# Reading an antibody interface with a bacterial cytoplasmic protein

Our target was a cytoplasmic protein from Gammaproteobacteria: MRIVTKKVFDEATKKYPNDAPSIQRTYKLLRSESFQSPDDLKKALPSLDNFRYKDRWWIIDIAAGNSLRLIAFISFEQQILYVKHITTHAEYDKLCRRYAKEADK

Our starting binder was an antibody Fv: VH: QVQLVQSGAEVKKPGSSVKVSCKASGYTFTSSHISWVRQAPGQGLEWMGLIDPRYVITNYAQKFQGRVTITADKSTSTAYMELSSLRSEDTAVYYCARDNPYSLDHDALAYWGQGTTVTVSS VL: QSVLTQPPSASGTPGQRVTISCSGSSSIIEFNNVNWYQQLPGTAPKLLIYDNNERPRGVPDRFSGSKSGTSASLAISGLQSEDEADYYCAAKGPGTTVLVFGGGIKLTVL

Here is the predicted structure of the unmutated complex.
């Protein structure tokens, strides 16, 4: 898929150096293949789940020392992926509460 | 109000299959995941798998991979769980459950069906 | 065994505070949200606590949840005879498993 936001991956590898190999492996997988549906992507990334607060936003776990979560908008039709966040679990919970408030508006 | 109504009790022979239904009402069916959880007599709760009806995505516990099939029919707001190659140790109460719309993740089960007893005996 | 560990039983007397524990790995408890279920005899489980410490509508405030490191706790204050039940902790599981339950703990009210 085309990844429009490679900078977010690069910033995450600097912020979380112990997780850098797992972050880069996730980037390579998403970049190197064409995934036609969520089910197709989930076969390659079994942790794939929908993000409750934004339509067509998805969560992917980066299983490493900090247990990072990748949040992205994915258009399977256009084969485009926008990474919005790569966060720790604690940061993820705070982001979810923020997005929940925005959805209520 | 939110209700999950399951199909009735079943008695099955070893080697056969069972398909349990779970009819949802009182909410938008595609807004939540439906999980299936079983409980053998005198035992604890065991998660089997789930379906996201909006995207038709399933997850199965490793123990049940290859034996369980979870489906959904959006037009009737009904989820189904089919367990194949039944054995006596599959004797249990089978529950469907809707995830909690207020939780941060999809892993809190707020609304439960009444349960369906499946007995596997020769 | 379960990836979430609970003692098999606990007991208390009416009016007391009882704490029920649940332990697991960092990847299960520390880095995920813990939920709690109450199961009265012959009934379906009931969600008691979600997101570590949140109560669903209709759950009394004498039930509270907390977690620290690799351990989660359910506290029941002002224990009542109707609290005699099985209690399960639950969290996101490893790999493709979305949900795991602890083995459950039988609470007896003496």

The site centred on a target loop carrying Asp49, Asn50 and Arg52. Target Pro38 and Trp58 formed one neighbouring patch, and a helix bearing Asp93 and Arg97 formed another. The heavy chain made most of the starting contacts, through CDR-H2 and CDR-H3.

Numbering runs sequentially along each chain, not by an antibody scheme. All the structures and binding effects here were computed, not measured.

## 1. Heavy N59Q and light T96E

With heavy N59Q and light T96E, the modelled interaction got weaker than at the start. Heavy Asn59 had only grazed target Lys42 and Pro46, and light Thr96 had no lasting partner. The variant could not be placed reliably, so contacts did not explain the loss.

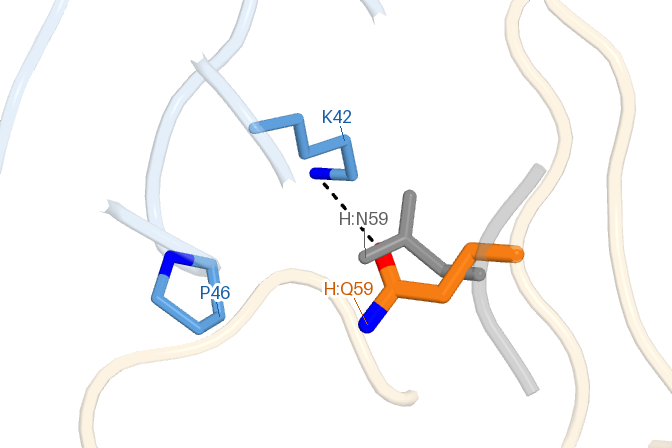
Heavy N59Q, with the old side chain gray, the new one orange, and target Lys42 and Pro46 blue. These views use one predicted model apiece and draw its polar contacts as dashes; the description keeps to bonds found in a majority of the models.

## 2. Heavy D52K and Y55M

Heavy D52K plus Y55M made the modelled interaction far weaker. In CDR-H2, Asp52 had hydrogen-bonded to target Asn50, while heavy Tyr55 bonded to target Asp55 and lay against Trp58. No dependable pose emerged, and either the charge reversal or the lost ring could have been responsible.

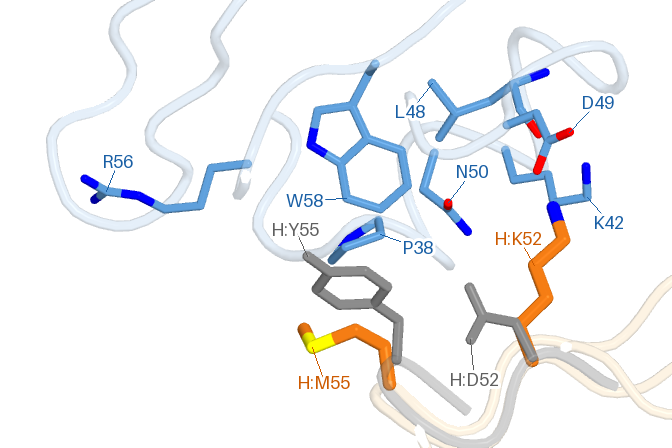
Heavy D52K and Y55M, laid onto the earlier pose, near target Asn50 and Trp58.

## 3. Heavy D105W

Heavy D105W strengthened the modelled interaction and gave us the best design so far. This CDR-H3 position kept its backbone hydrogen bond to target Arg52, but traded a salt bridge with target Arg69 for packing against Ile59, Arg69 and Tyr92. The broad indole ring presumably buried enough surface to repay that trade.

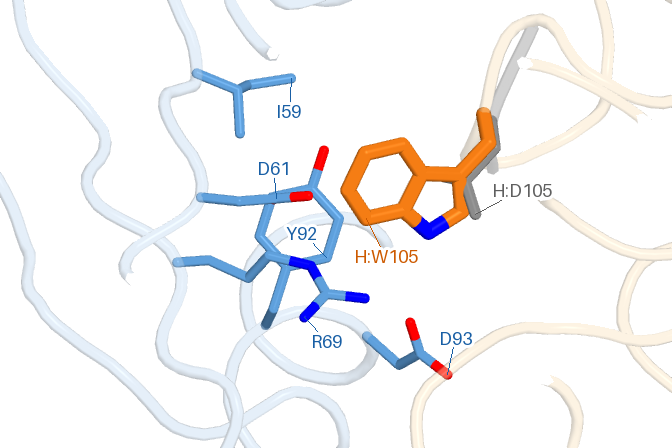
Heavy D105W beside target Ile59, Arg69 and Tyr92.

## 4. Heavy N59M and L104D

After heavy N59M and L104D, the modelled interaction was much weaker. Heavy Leu104 had rested on target Asp93, Cys96 and Arg97. A carboxylate there might repel that aspartate, but with paired edits and an uncertain pose, this remained an inference.

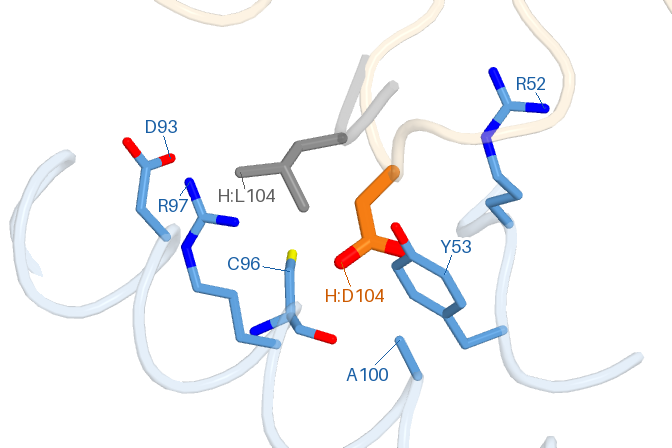
Heavy L104D, laid onto the earlier pose, near target Asp93, Cys96 and Arg97.

## 5. Heavy H33N and light N33K

Pairing heavy H33N with light N33K weakened the modelled interaction sharply. Heavy His33, in CDR-H1, had hydrogen-bonded to target Asn50, and light Asn33, in CDR-L1, had brushed target Asp93. Perhaps the shorter asparagine could not replace histidine, though we had no trustworthy pose to check.

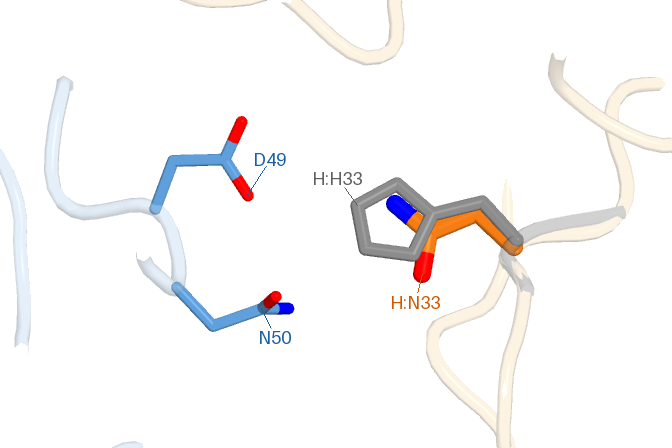
Heavy H33N, laid onto the earlier pose, near target Asp49 and Asn50.

## 6. Heavy Y55R and L104V

The modelled interaction got far weaker with heavy Y55R and L104V. The tyrosine had covered target Pro38, Asn50 and Trp58, and the leucine had met the target's Asp93 helix. Disturbing both patches at once may be why no convincing pose appeared.

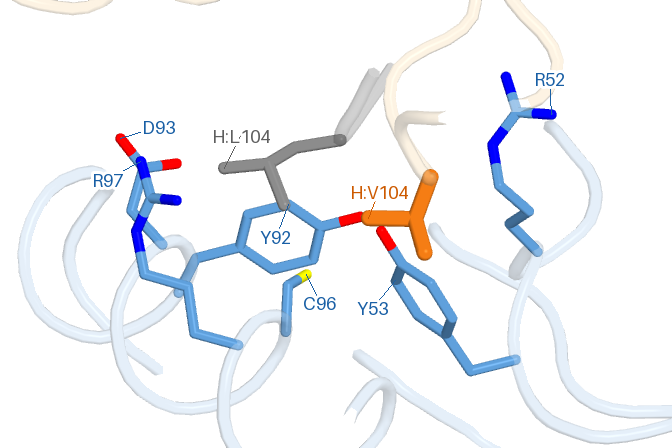
Heavy L104V, laid onto the earlier pose, near target Asp93, Cys96 and Arg97.

## 7. Heavy Y55I

Heavy Y55I left the modelled interaction about level, and variant 3 remained the best design so far. The pose changed, however: isoleucine sat against target Asp93, Cys96 and Arg97 instead of the Trp58 patch. So the tie did not show that it could do tyrosine's job.

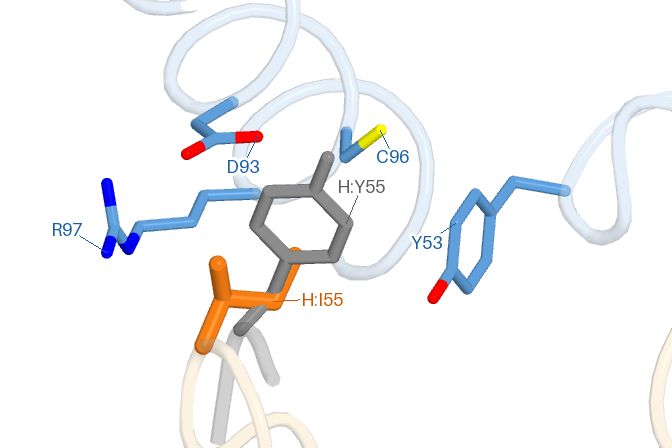
Heavy Y55I near target Asp93, Cys96 and Arg97, with the old binder laid onto the new pose.

## 8. Heavy V56T and N59F

Heavy V56T with N59F gave a weaker modelled interaction. Heavy position 56 had no steady partner before or after. The pose shifted, putting heavy Phe59 against target Tyr53 and Ala100, and this new packing apparently did not make up for the arrangement it replaced.

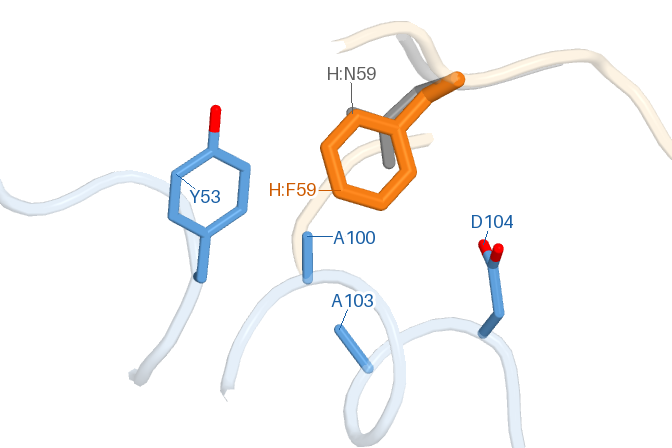
Heavy N59F near target Tyr53 and Ala100, with the old binder laid onto the new pose.

## 9. Heavy T58D and W105D

With heavy T58D and W105D, the modelled interaction got stronger, and both were kept. Heavy Asp105 regained its salt bridge to target Arg69 and hydrogen-bonded to Tyr92. Notice that this undid variant 3, leaving heavy T58D as the only difference from the start and the source of the gain over it. Its contacts did not say why: threonine had skimmed target Lys42, and aspartate sat near the like-charged target Asp39.

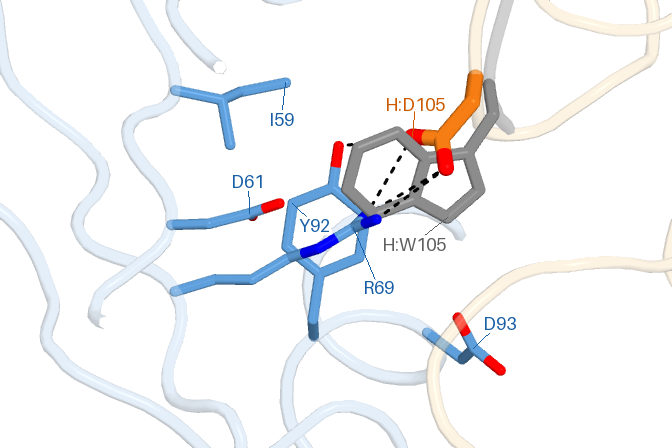
Heavy W105D beside target Ile59, Arg69 and Tyr92.

## 10. Light N32W and T97P

Light N32W and T97P greatly weakened the modelled interaction. Light Trp32 spread over target Asp61, Arg69 and His89, where asparagine had hardly made contact. But in CDR-L3, Pro97 lost threonine's hydrogen bond to target Lys42, and light Gly95 lost its backbone bond to target Ser47. Proline may have distorted the loop, although the bulky tryptophan could share the blame.

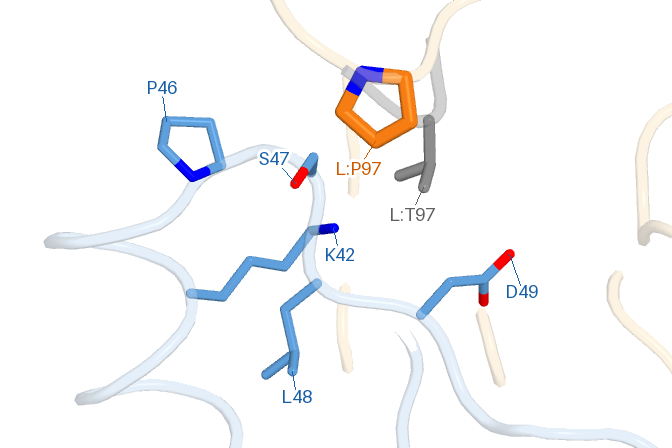
Light T97P beside target Lys42, Ser47 and Asp49.

## 11. Light T97V

On its own, light T97V made the modelled interaction weaker. Valine, similar in shape but lacking a hydroxyl, still touched target Asp49, yet lost the packing on Ser47 and the hydrogen bond to Lys42. Those contacts probably mattered in this setting.

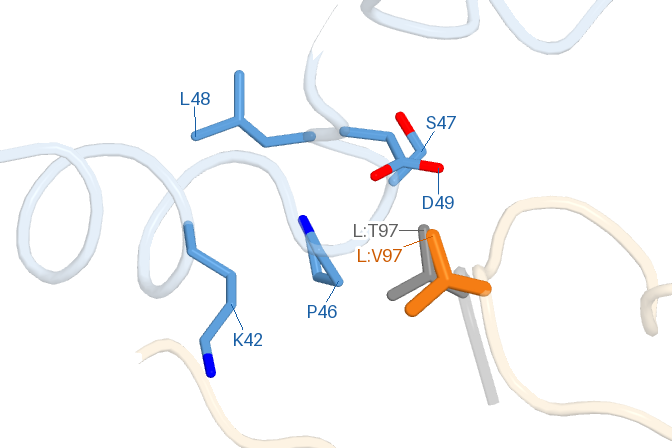
Light T97V beside target Lys42, Ser47 and Asp49.

## 12. Heavy I57L and D107F

Heavy I57L plus D107F produced a stronger modelled interaction, replacing variant 9 as the best design so far. Leucine kept isoleucine's contacts with target Pro38 and Trp58 and added Asp39. Heavy Phe107 just reached target Asp49, where aspartate had made no steady contact. Meanwhile, heavy His33 switched from target Asn50 to Asp49, and heavy Asp105 lost its bonds to target Arg69 and Tyr92. Better packing or less negative charge could each have helped.

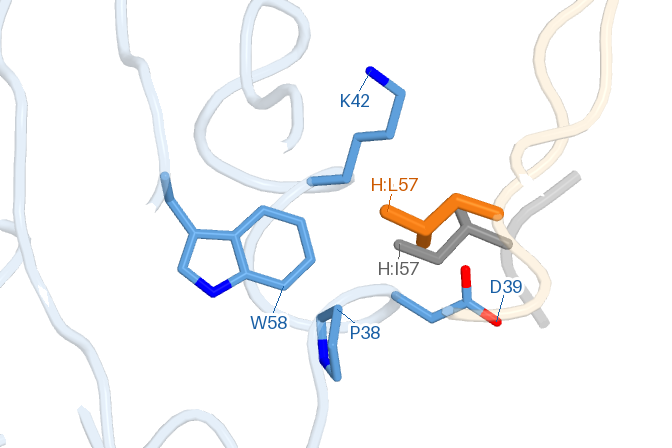
Heavy I57L beside target Pro38, Asp39 and Trp58.

## 13. Heavy S32G and Y55M

The modelled interaction became much weaker with heavy S32G and Y55M. Glycine gave up only a faint contact with target Arg52. Methionine still met target Trp58, but lost tyrosine's packing on Asn50 and its hydrogen bonds to target Asp55 and the Arg56 backbone. That seemed the likelier cause, though glycine may also have loosened CDR-H1.

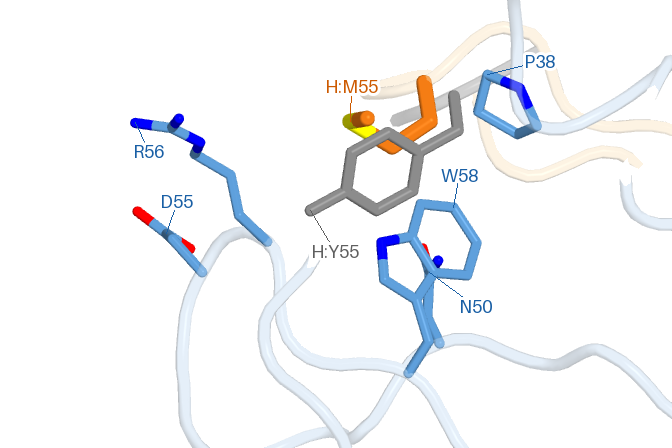
Heavy Y55M beside target Asp55, Arg56 and Trp58.

## 14. Heavy R54K and light T97V

Together, heavy R54K and light T97V strengthened the modelled interaction, and both were carried forward. Lysine formed a salt bridge with target Asp55, which arginine had scarcely reached. Light Val97 lay against target Ser47 and Asp49 without threonine's bond to Lys42, which now bonded to the backbone of heavy Asp58. Variant 11 pointed toward lysine as the helpful edit, but the background had since changed, leaving the credit unsettled.

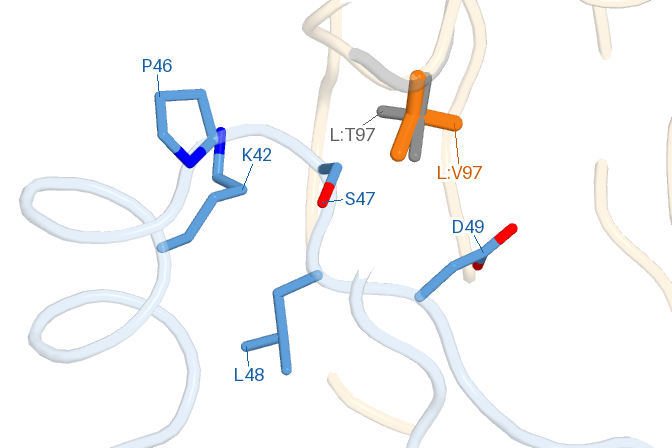
Light T97V near target Lys42, Ser47 and Asp49.

## 15. Heavy Y55G and L104W

Heavy Y55G with L104W left the modelled interaction far weaker. Glycine kept none of tyrosine's contacts, although heavy Val56 moved onto target Pro38 and Trp58. Heavy Trp104 retained target Asp93 and Arg97 but lost Cys96. Either change might have spoiled the fit.

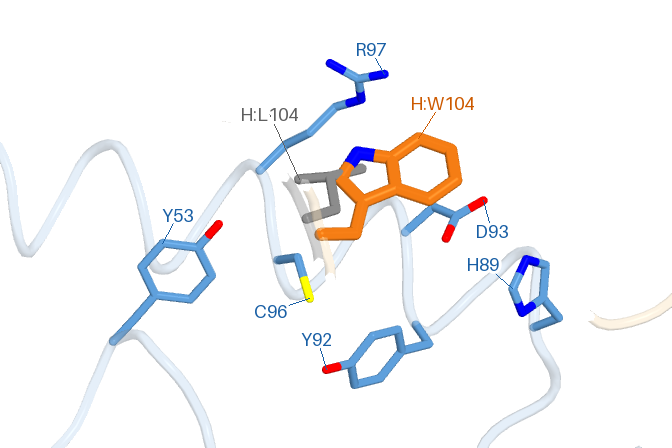
Heavy L104W beside target Asp93, Cys96 and Arg97.

## What this target wants

Variant 14 was the overall best, with a modelled interaction far stronger than the start and a confidently predicted interface. It carried heavy R54K, I57L, T58D and D107F, plus light T97V.

Its sequence was: VH: QVQLVQSGAEVKKPGSSVKVSCKASGYTFTSSHISWVRQAPGQGLEWMGLIDPKYVLDNYAQKFQGRVTITADKSTSTAYMELSSLRSEDTAVYYCARDNPYSLDHFALAYWGQGTTVTVSS VL: QSVLTQPPSASGTPGQRVTISCSGSSSIIEFNNVNWYQQLPGTAPKLLIYDNNERPRGVPDRFSGSKSGTSASLAISGLQSEDEADYYCAAKGPGTVVLVFGGGIKLTVL

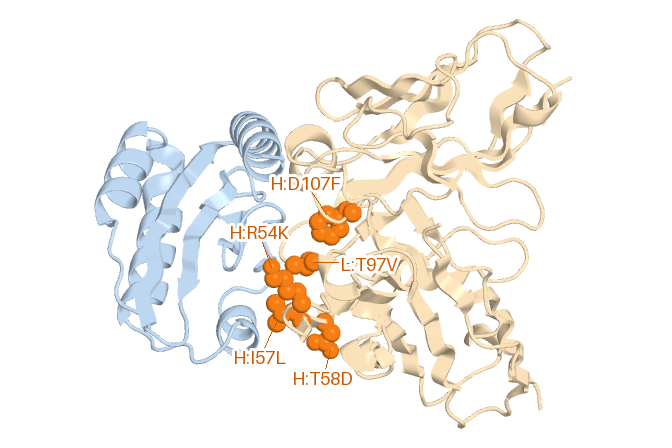
The whole final complex, with the target pale blue, the binder pale orange, and side chains that differ from the start as orange spheres.

So what did the predictions favor? At the centre, they kept a polar grip on target Arg52: a salt bridge from heavy Asp99, packing and hydrogen bonding from heavy His106, and bonds from the CDR-H3 backbone. Those two side chains were never varied. Heavy His33 and Asp52 held the neighbouring target Asp49 and Asn50.

Around that centre, they favored a ring with a hydroxyl at heavy 55, and leucines at heavy 57 and 104 against the target's Trp58 patch and Asp93 helix. They also favored aspartate at heavy 58 and, less certainly, lysine at heavy 54 facing target Asp55. Heavy 105 accepted either an acid or a large aromatic. Light Phe31 packed on target Ser67, light Lys92 paired with target Asp61, and light 97 suited a small branched residue, with the choice depending on context.

The predictions argued against stripping heavy Tyr55 of its ring, replacing heavy Leu104 or Asn59, disturbing heavy His33 or Asp52, and putting proline at light 97. These warnings came from paired edits, so treat each as a likely risk whose individual cost was not isolated.